Q: What is the target?

A: A serum response factor homolog from root-knot nematodes of the Meloidogyne incognita group. The sequence may cover just one domain.

Q: The target sequence is GAGSSNCILLPNGKKTKGRVKIKMEYIGNKLRRYTTFSKRKTGIMKKANELSTLTGTQVLLLVASETGHVYAFATSKLKPMILSEPGKQLIQNCLNATEVFPLFPF

The starting 70-residue minibinder is EELKKKLSISEIYDKNGKKRFLPSYIVQKGKIELVSLPRPKKTKEEAEEFLEKNPELAKENYELAKKVLQ

Predicted complex (target, then binder):
């Protein structure tokens, strides 16, 4: 059969259960990677909104695409981090930084 | 609470100290902000033109906000 098929709908219309199909590796195909990025970004933003709404907590979520476009979710006390000029400057500094820094100097 | 849309341009500096102009698409619902920041532009005119020429990004950000903040 389909083996570990990822697209399963039973003949009676019921959803399958116990489906595992996440391959936690970089997606090489550009279109597929963009589509996955878009869907996963929306999902984690929904979770951020749920967390902040249900628990009254402050949440900041920053997602930078591979093209350098930033998508952010922020609650009231944390919004200056993405709306103020110093906050935006910090984000841009981080995105422009060289990633050759050693994690620990020893 | 209703979704409110905002557009803005901020001044930032690149790693060489040169001034750049960062367009922003913002959708606000109550106390929450959903923000989209495209790449910085070299001139203010380019940033303004980007916002005008890319109504799809504004629409995309708004539709995302509707999905996320409902």
């Amino acid at each position: 059969g389909a083996g570990s098929s990822n697209c399963i709908l039973l003949p009676n219309g019921k959803k399958t259960k116990g489906r595992v199909k996440i391959k936690m590796e970089y997606i090489g195909n550009k279109l597929r990677r963009y589509t996955t990025f878009s869907k996963r970004k929306t999902g984690i933003m929904k979770k951020a909104n749920e967390l902040s709404t249900l628990t009254g907590t402050q949440v900041l979520l920053l997602v930078a695409s591979e093209t350098g476009h930033v998508y952010a979710f922020a609650t009231s006390k944390l919004k200056p981090m993405i709306l103020s000029e110093p906050g935006k400057q910090l984000i841009q500094n981080c995105l422009n930084a060289t990633e050759v820094f050693p994690l620990f100097p020893f | 609470e209703e979704l409110k849309k905002k557009l803005s341009i901020s001044e930032i500096y690149d790693k060489n100290g040169k001034k750049r102009f960062l367009p922003s698409y913002i959708v606000q619902k109550g106390k929450i902000e959903l923000v989209s920041l495209p790449r910085p532009k070299k001139t203010k005119e380019e940033a303004e033109e980007f916002l005008e020429k890319n109504p799809e990004l504004a629409k995309e950000n708004y539709e995302l906000a509707k999905k996320v903040l409902q």

Where does it sit?

A: Its third strand pairs with the target strand running from Gly68 to Ala74. Its first two strands lie against the target helix bearing Lys88, Gln89 and Gln92, and its second helix meets target Thr42, Met45 and Lys46. All structures and outcomes here are computed, with each mutation's effect judged from a modelled interface rather than measured.

Q: Each candidate mutates the template, the best binder so far. What do Ile12→Tyr and Pro40→His do?

A: The candidate ranks far worse. In the first strand, Ile12 rests against target Lys88, Gln89 and Gln92, whereas tyrosine loses Lys88. In a loop, His40 gives up proline's contact with target Gln92 and only grazes Asn96. Either mutation could be responsible.

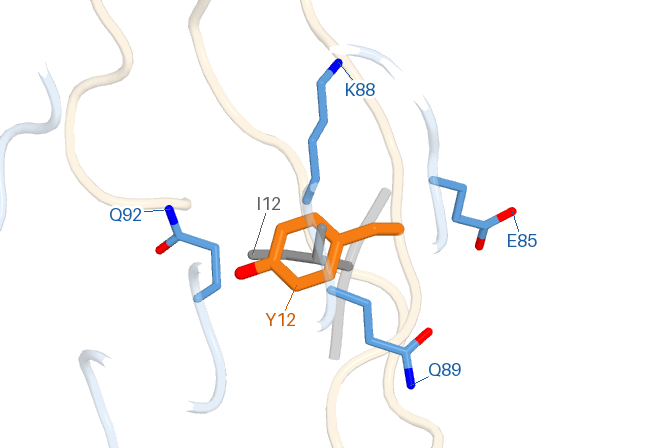
Ile12→Tyr beside target Glu85, Lys88, Gln89 and Gln92, with the old side chain gray, the new one orange and the target blue. Throughout, dashed lines are the polar contacts of just the one model drawn; some don't hold up in repeat predictions, and the text doesn't count them.

Q: What about Ser8→Thr?

A: It ranks about the same. Both residues merely brush target Lys88 from the first strand, so the added methyl has little to touch.

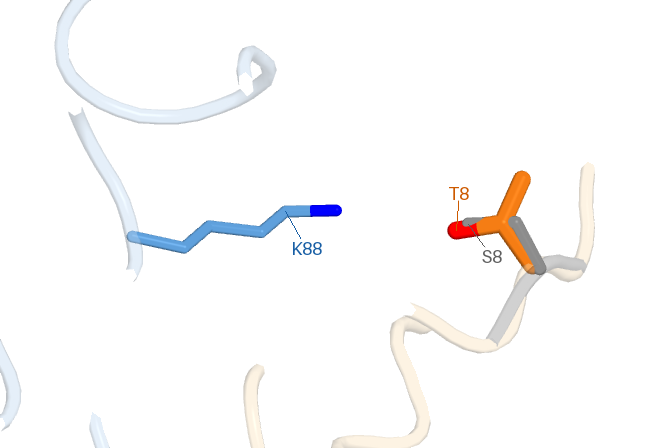
Ser8→Thr near target Lys88.

Q: And Ser36→Leu?

A: This is a better predicted binder and becomes the template. In the third strand, serine's hydrogen bond to target His69 gives way to leucine packing against His69 and Tyr71. Covering those rings with a nonpolar side chain is probably worth more than the bond. Binder Glu60 also gains a salt bridge to target Lys41.

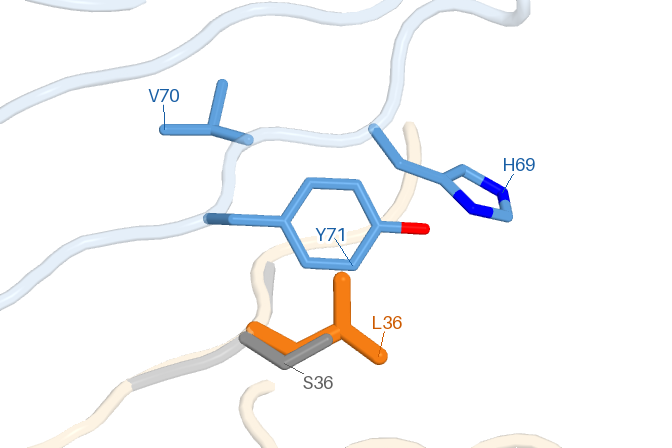
Ser36→Leu beside target His69, Val70 and Tyr71.

Q: How do Ser10→Lys and Arg39→Tyr fare?

A: They are predicted to destabilize the complex greatly. Lys10 loses serine's hydrogen bond to target Lys88 and puts a positive charge beside it. In the loop after the third strand, Arg39 hydrogen-bonds to the backbone of target Thr67 and touches Gly68; tyrosine trades both for His69.

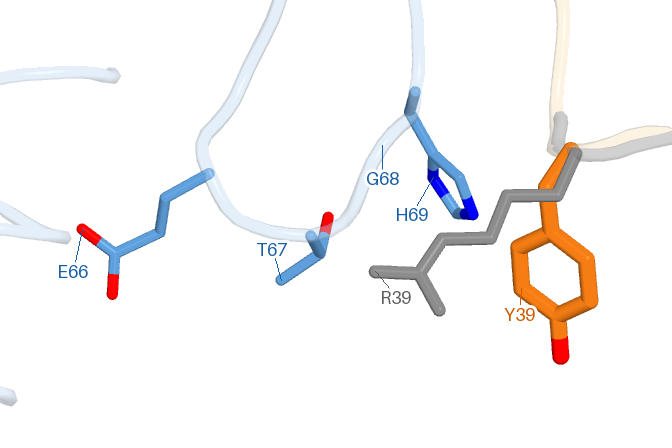
Arg39→Tyr near target Glu66, Thr67, Gly68 and His69.

Q: What of Leu36→Ser with Leu57→Lys?

A: That pair ranks worse. Ser36 surrenders the packing on target His69 and Tyr71, consistent with the earlier gain from leucine. Lys57, in the second helix, hardly reaches His69, where Leu57 sits, and may add to the loss.

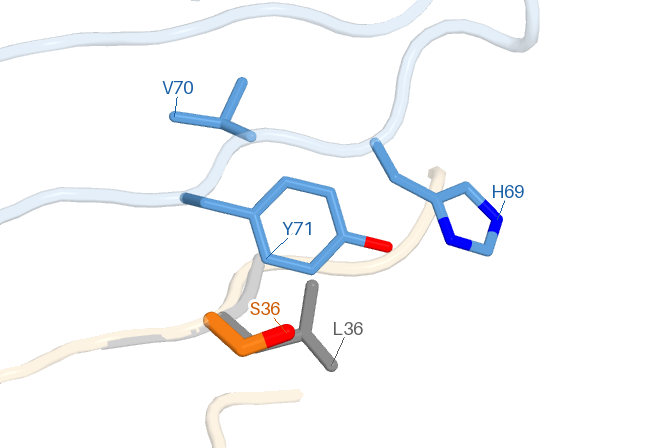
Leu36→Ser beside target His69, Val70 and Tyr71.

Q: Leu22→Glu and Arg39→His?

A: The result is a far poorer predicted binder. In the template, second-strand Leu22 lies against target Lys88, and Arg39 reaches Thr67. The candidate cannot be placed reliably, so its contacts offer no explanation.

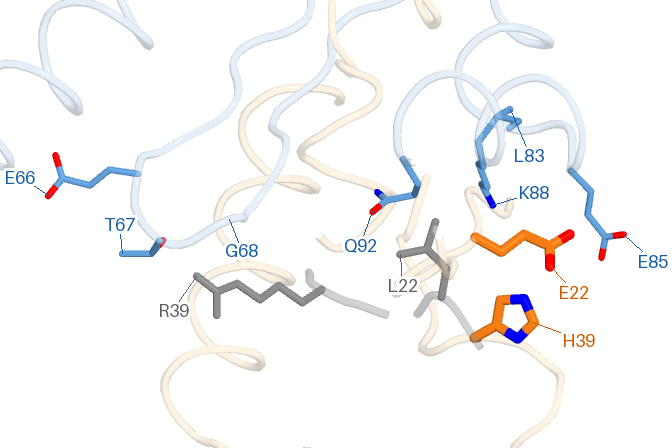
Leu22→Glu and Arg39→His overlaid on the template's pose, near target Thr67, Gly68, Lys88 and Gln92.

Q: What happens with Ile12→Lys and Leu57→Ala?

A: The ranking is much worse. Lys12 keeps only Gln89 of isoleucine's target partners, perhaps because its charge is unwelcome near Lys88. Alanine appears too short to reach target His69.

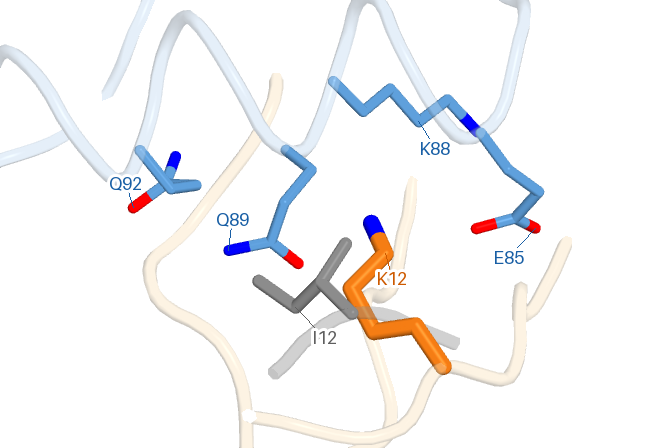
Ile12→Lys beside target Glu85, Lys88, Gln89 and Gln92.

Q: And Glu11→Ile with Arg39→Lys?

A: Predicted binding is essentially unchanged. First-strand position 11 bonds to target Glu85 through its backbone, which isoleucine preserves. Lys39 still touches target Gly68 but loses the bond to Thr67, suggesting that bond is dispensable.

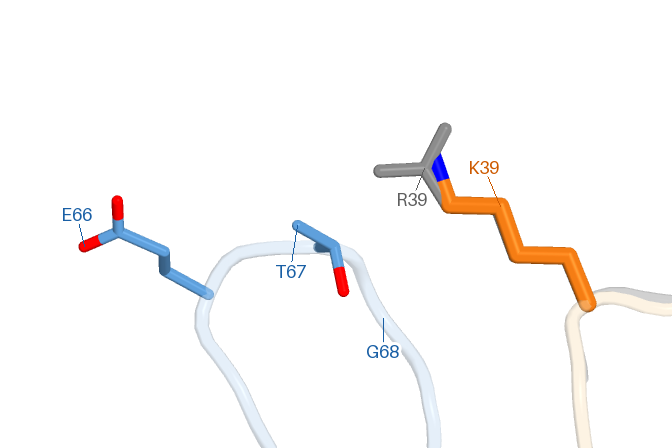
Arg39→Lys near target Glu66, Thr67 and Gly68.

Q: How about Lys31→His and Val68→Gln?

A: They give a poorer predicted binder. His31, in the loop before the third strand, keeps the backbone bond to target Ser76 but loses the packing there. Second-helix Val68 nestles against target Met45 and Lys46; polar glutamine loses Met45, a plausible cost.

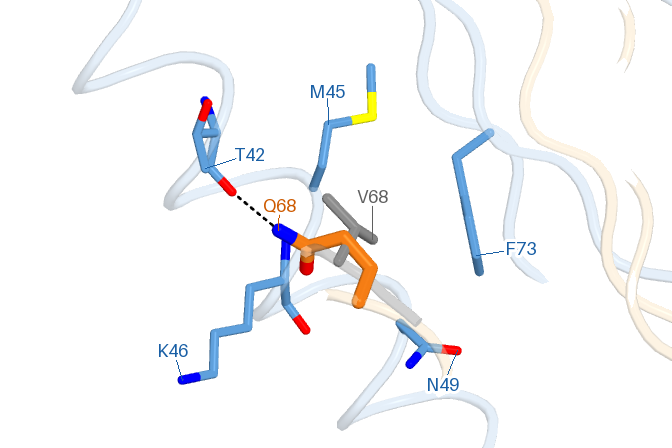
Val68→Gln among target Thr42, Met45, Lys46, Asn49 and Phe73.

Q: Arg39→Phe and Lys67→Gln?

A: This candidate ranks far worse. Phe39 lies against target Thr67 and Gly68 without arginine's hydrogen bond, while Gln67 in the binder's second helix keeps lysine's contact with target Thr42. Since Lys39 also lacks that bond, the ring or the lost charge is a likelier culprit, though neither mutation is isolated.

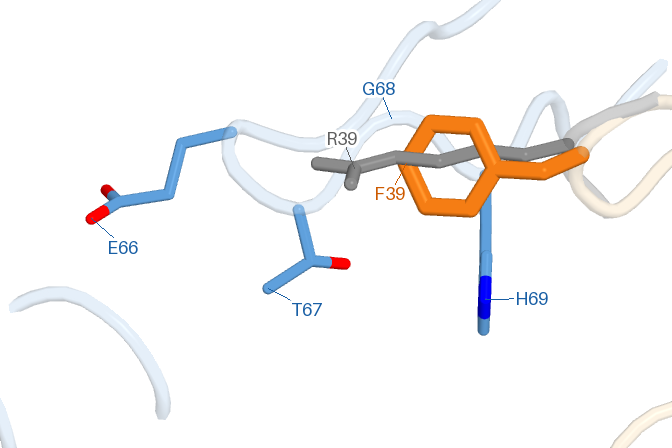
Arg39→Phe near target Glu66, Thr67, Gly68 and His69.

Q: What do Ile32→Leu and Pro40→Ile do?

A: They are predicted to destabilize the complex severely, and the binder shifts position. Third-strand Ile32 touches target Phe73 and Thr75, and Pro40 touches Gln92, but neither replacement holds a stable contact. Proline's rigidity may help shape its loop.

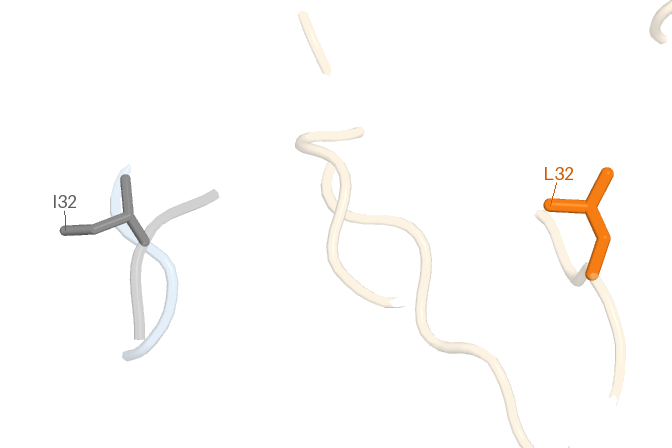
Ile32→Leu with the old binder laid onto the new pose, where no target residue is close enough to draw.

Q: And Glu60→Asp?

A: The ranking scarcely moves. The shorter side chain, in the second helix, loses both the salt bridge to target Lys41 and the hydrogen bond to Tyr71, so these apparently contribute little.

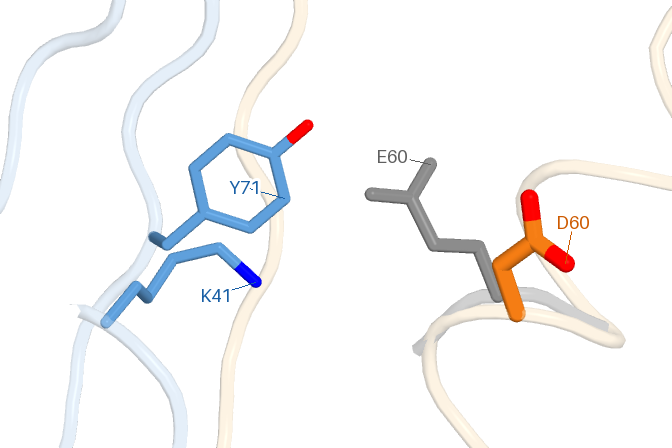
Glu60→Asp near target Lys41 and Tyr71.

Q: What about Ile12→Pro with Leu22→Met?

A: It ranks far worse, with no dependable placement on the target. Both original residues pack against target Lys88. Proline lacks a backbone NH and could disturb the strand here, but that is conjecture.

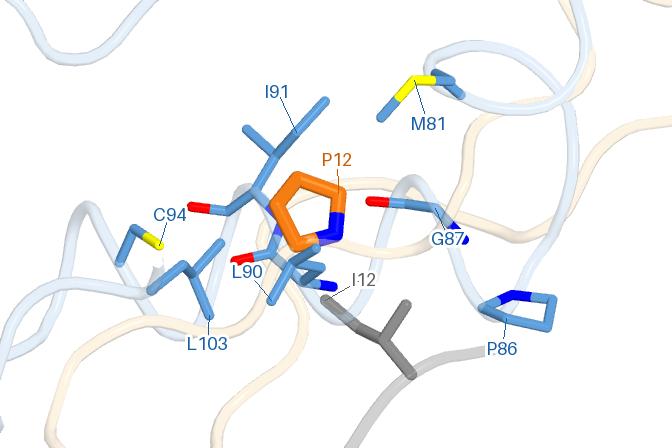
Ile12→Pro overlaid on the template's pose, with target Met81, Pro86, Gly87, Leu90, Ile91, Cys94 and Leu103.

Q: Leu22→Arg and Val68→Ile?

A: The pair makes a much poorer predicted binder. Arg22 swaps packing on target Lys88 for a hydrogen bond to Gln92, and binder positions 10 and 11 lose their hold on target Glu85. Ile68 keeps valine's contacts, which points toward arginine without clearing isoleucine.

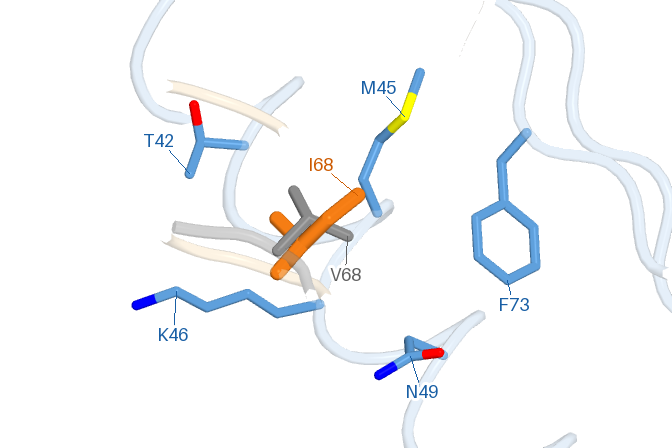
Val68→Ile among target Thr42, Met45, Lys46, Asn49 and Phe73.

Q: And Val68→Phe alone?

A: It is predicted to destabilize the complex greatly, and no reliable pose emerges. The space valine fills against target Met45 and Lys46 is probably too tight for a ring.

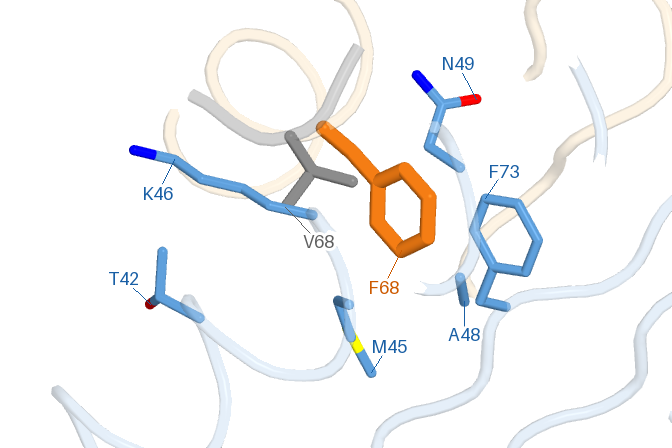
Val68→Phe overlaid on the template's pose, near target Met45, Lys46, Ala48, Asn49 and Phe73.

Q: How do Ile12→Val and Ile32→Lys fare?

A: They are predicted to stabilize the complex, and both enter the template. Val12 retains isoleucine's packing on target Lys88, Gln89 and Gln92. Lys32 still lies against target Phe73, while its amine reaches Asn49 and Thr53 to form hydrogen bonds. These may explain the gain, although valine could share the credit.

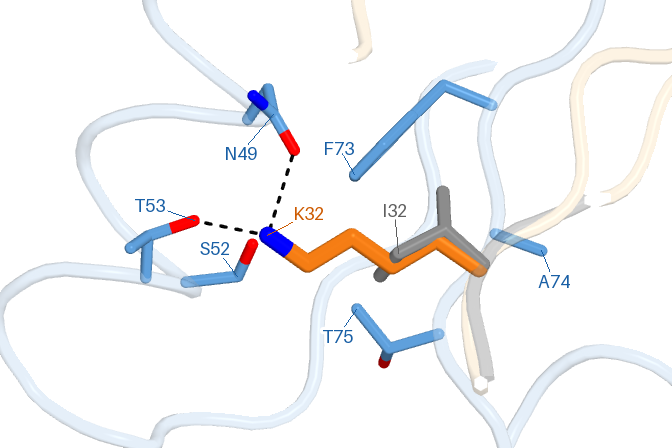
Ile32→Lys near target Asn49, Ser52, Thr53, Phe73, Ala74 and Thr75.

Q: What of Glu11→Pro and Glu33→Ala?

A: This candidate ranks better and becomes the template. Pro11 packs against target Glu85, which glutamate only skims in the preceding template. Third-strand Ala33 keeps the backbone bond to target Ala74 but loses the salt bridge to Lys79, which now hydrogen-bonds to binder Gln28. Removing a negative charge near Glu85 may help, but the two effects cannot be separated.

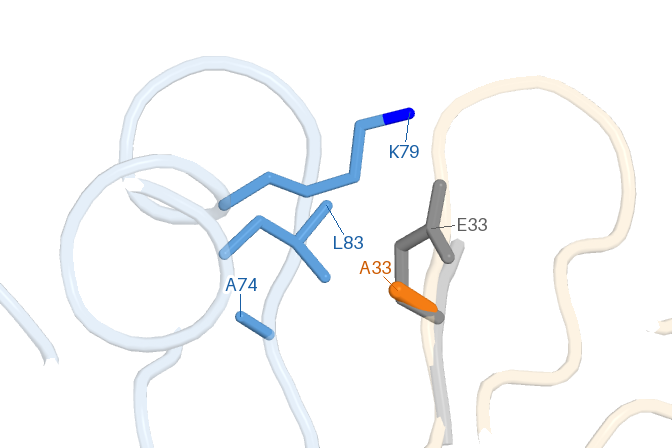
Glu33→Ala beside target Ala74, Lys79 and Leu83.

Q: Lys31→Asp and Leu64→Phe?

A: The candidate ranks level with the template. Asp31 keeps lysine's contacts with target Ser76. In the second helix, Phe64 adds target Lys41 and Met45 to leucine's contact with Thr42, without evident net benefit.

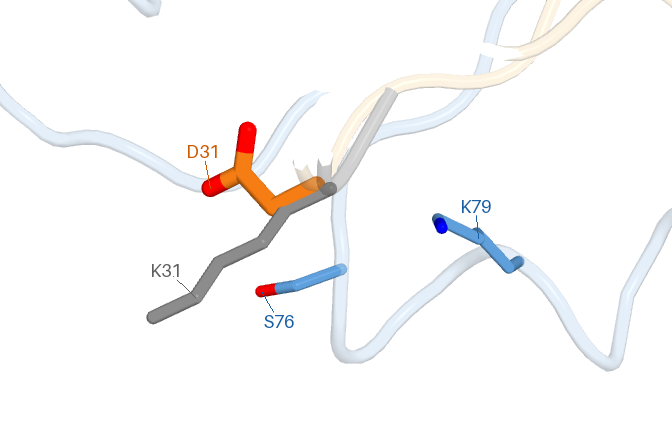
Lys31→Asp near target Ser76 and Lys79.

Q: And Ser8→His?

A: Predicted binding stays about the same. Histidine, like serine, hardly reaches target Lys88, so this position seems peripheral.

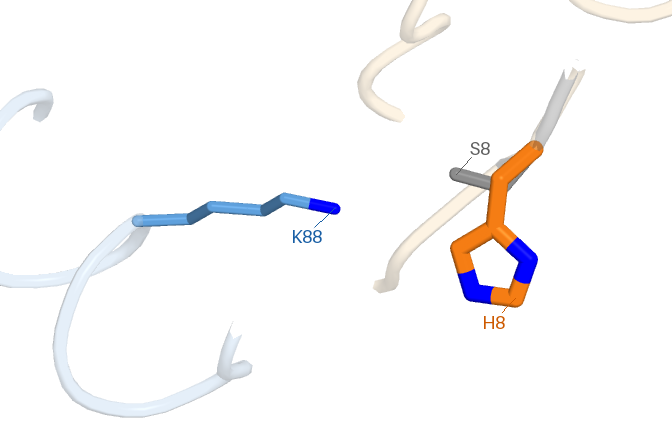
Ser8→His near target Lys88.

Q: Which design is best overall?

A: The template carrying Glu11→Pro, Ile12→Val, Ile32→Lys, Glu33→Ala and Ser36→Leu. It ranks far better than the start, and its interface is predicted with confidence.

Its sequence is EELKKKLSISPVYDKNGKKRFLPSYIVQKGKKALVLLPRPKKTKEEAEEFLEKNPELAKENYELAKKVLQ

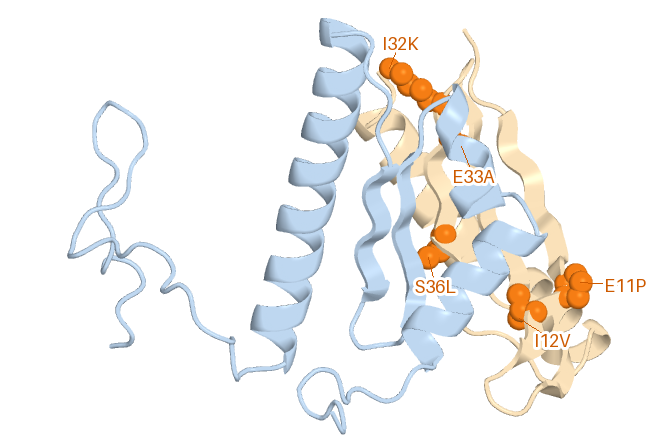
The final complex, with the target pale blue, the binder pale orange and the changed side chains as orange spheres.

Q: What does this target want from a binder?

A: The predictions favor a strand whose backbone pairs with target Val70, Ala72 and Ala74, with leucine at binder position 36 covering target His69 and Tyr71, the clearest single gain. Compact valine at binder position 68 suits target Met45 and Lys46, and phenylalanine there should be avoided.

Evidence from paired mutations is less certain. It favors a small, branched nonpolar residue at binder position 12 and leucine at 22, both against target Lys88, and lysine at 32 reaching target Asn49 and Thr53. It also favors Pro11 together with Ala33, arginine or lysine at 39, and proline at 40. Candidates with tyrosine, lysine or proline at 12, a charged residue or methionine at 22, or a ring at 39 all rank far worse.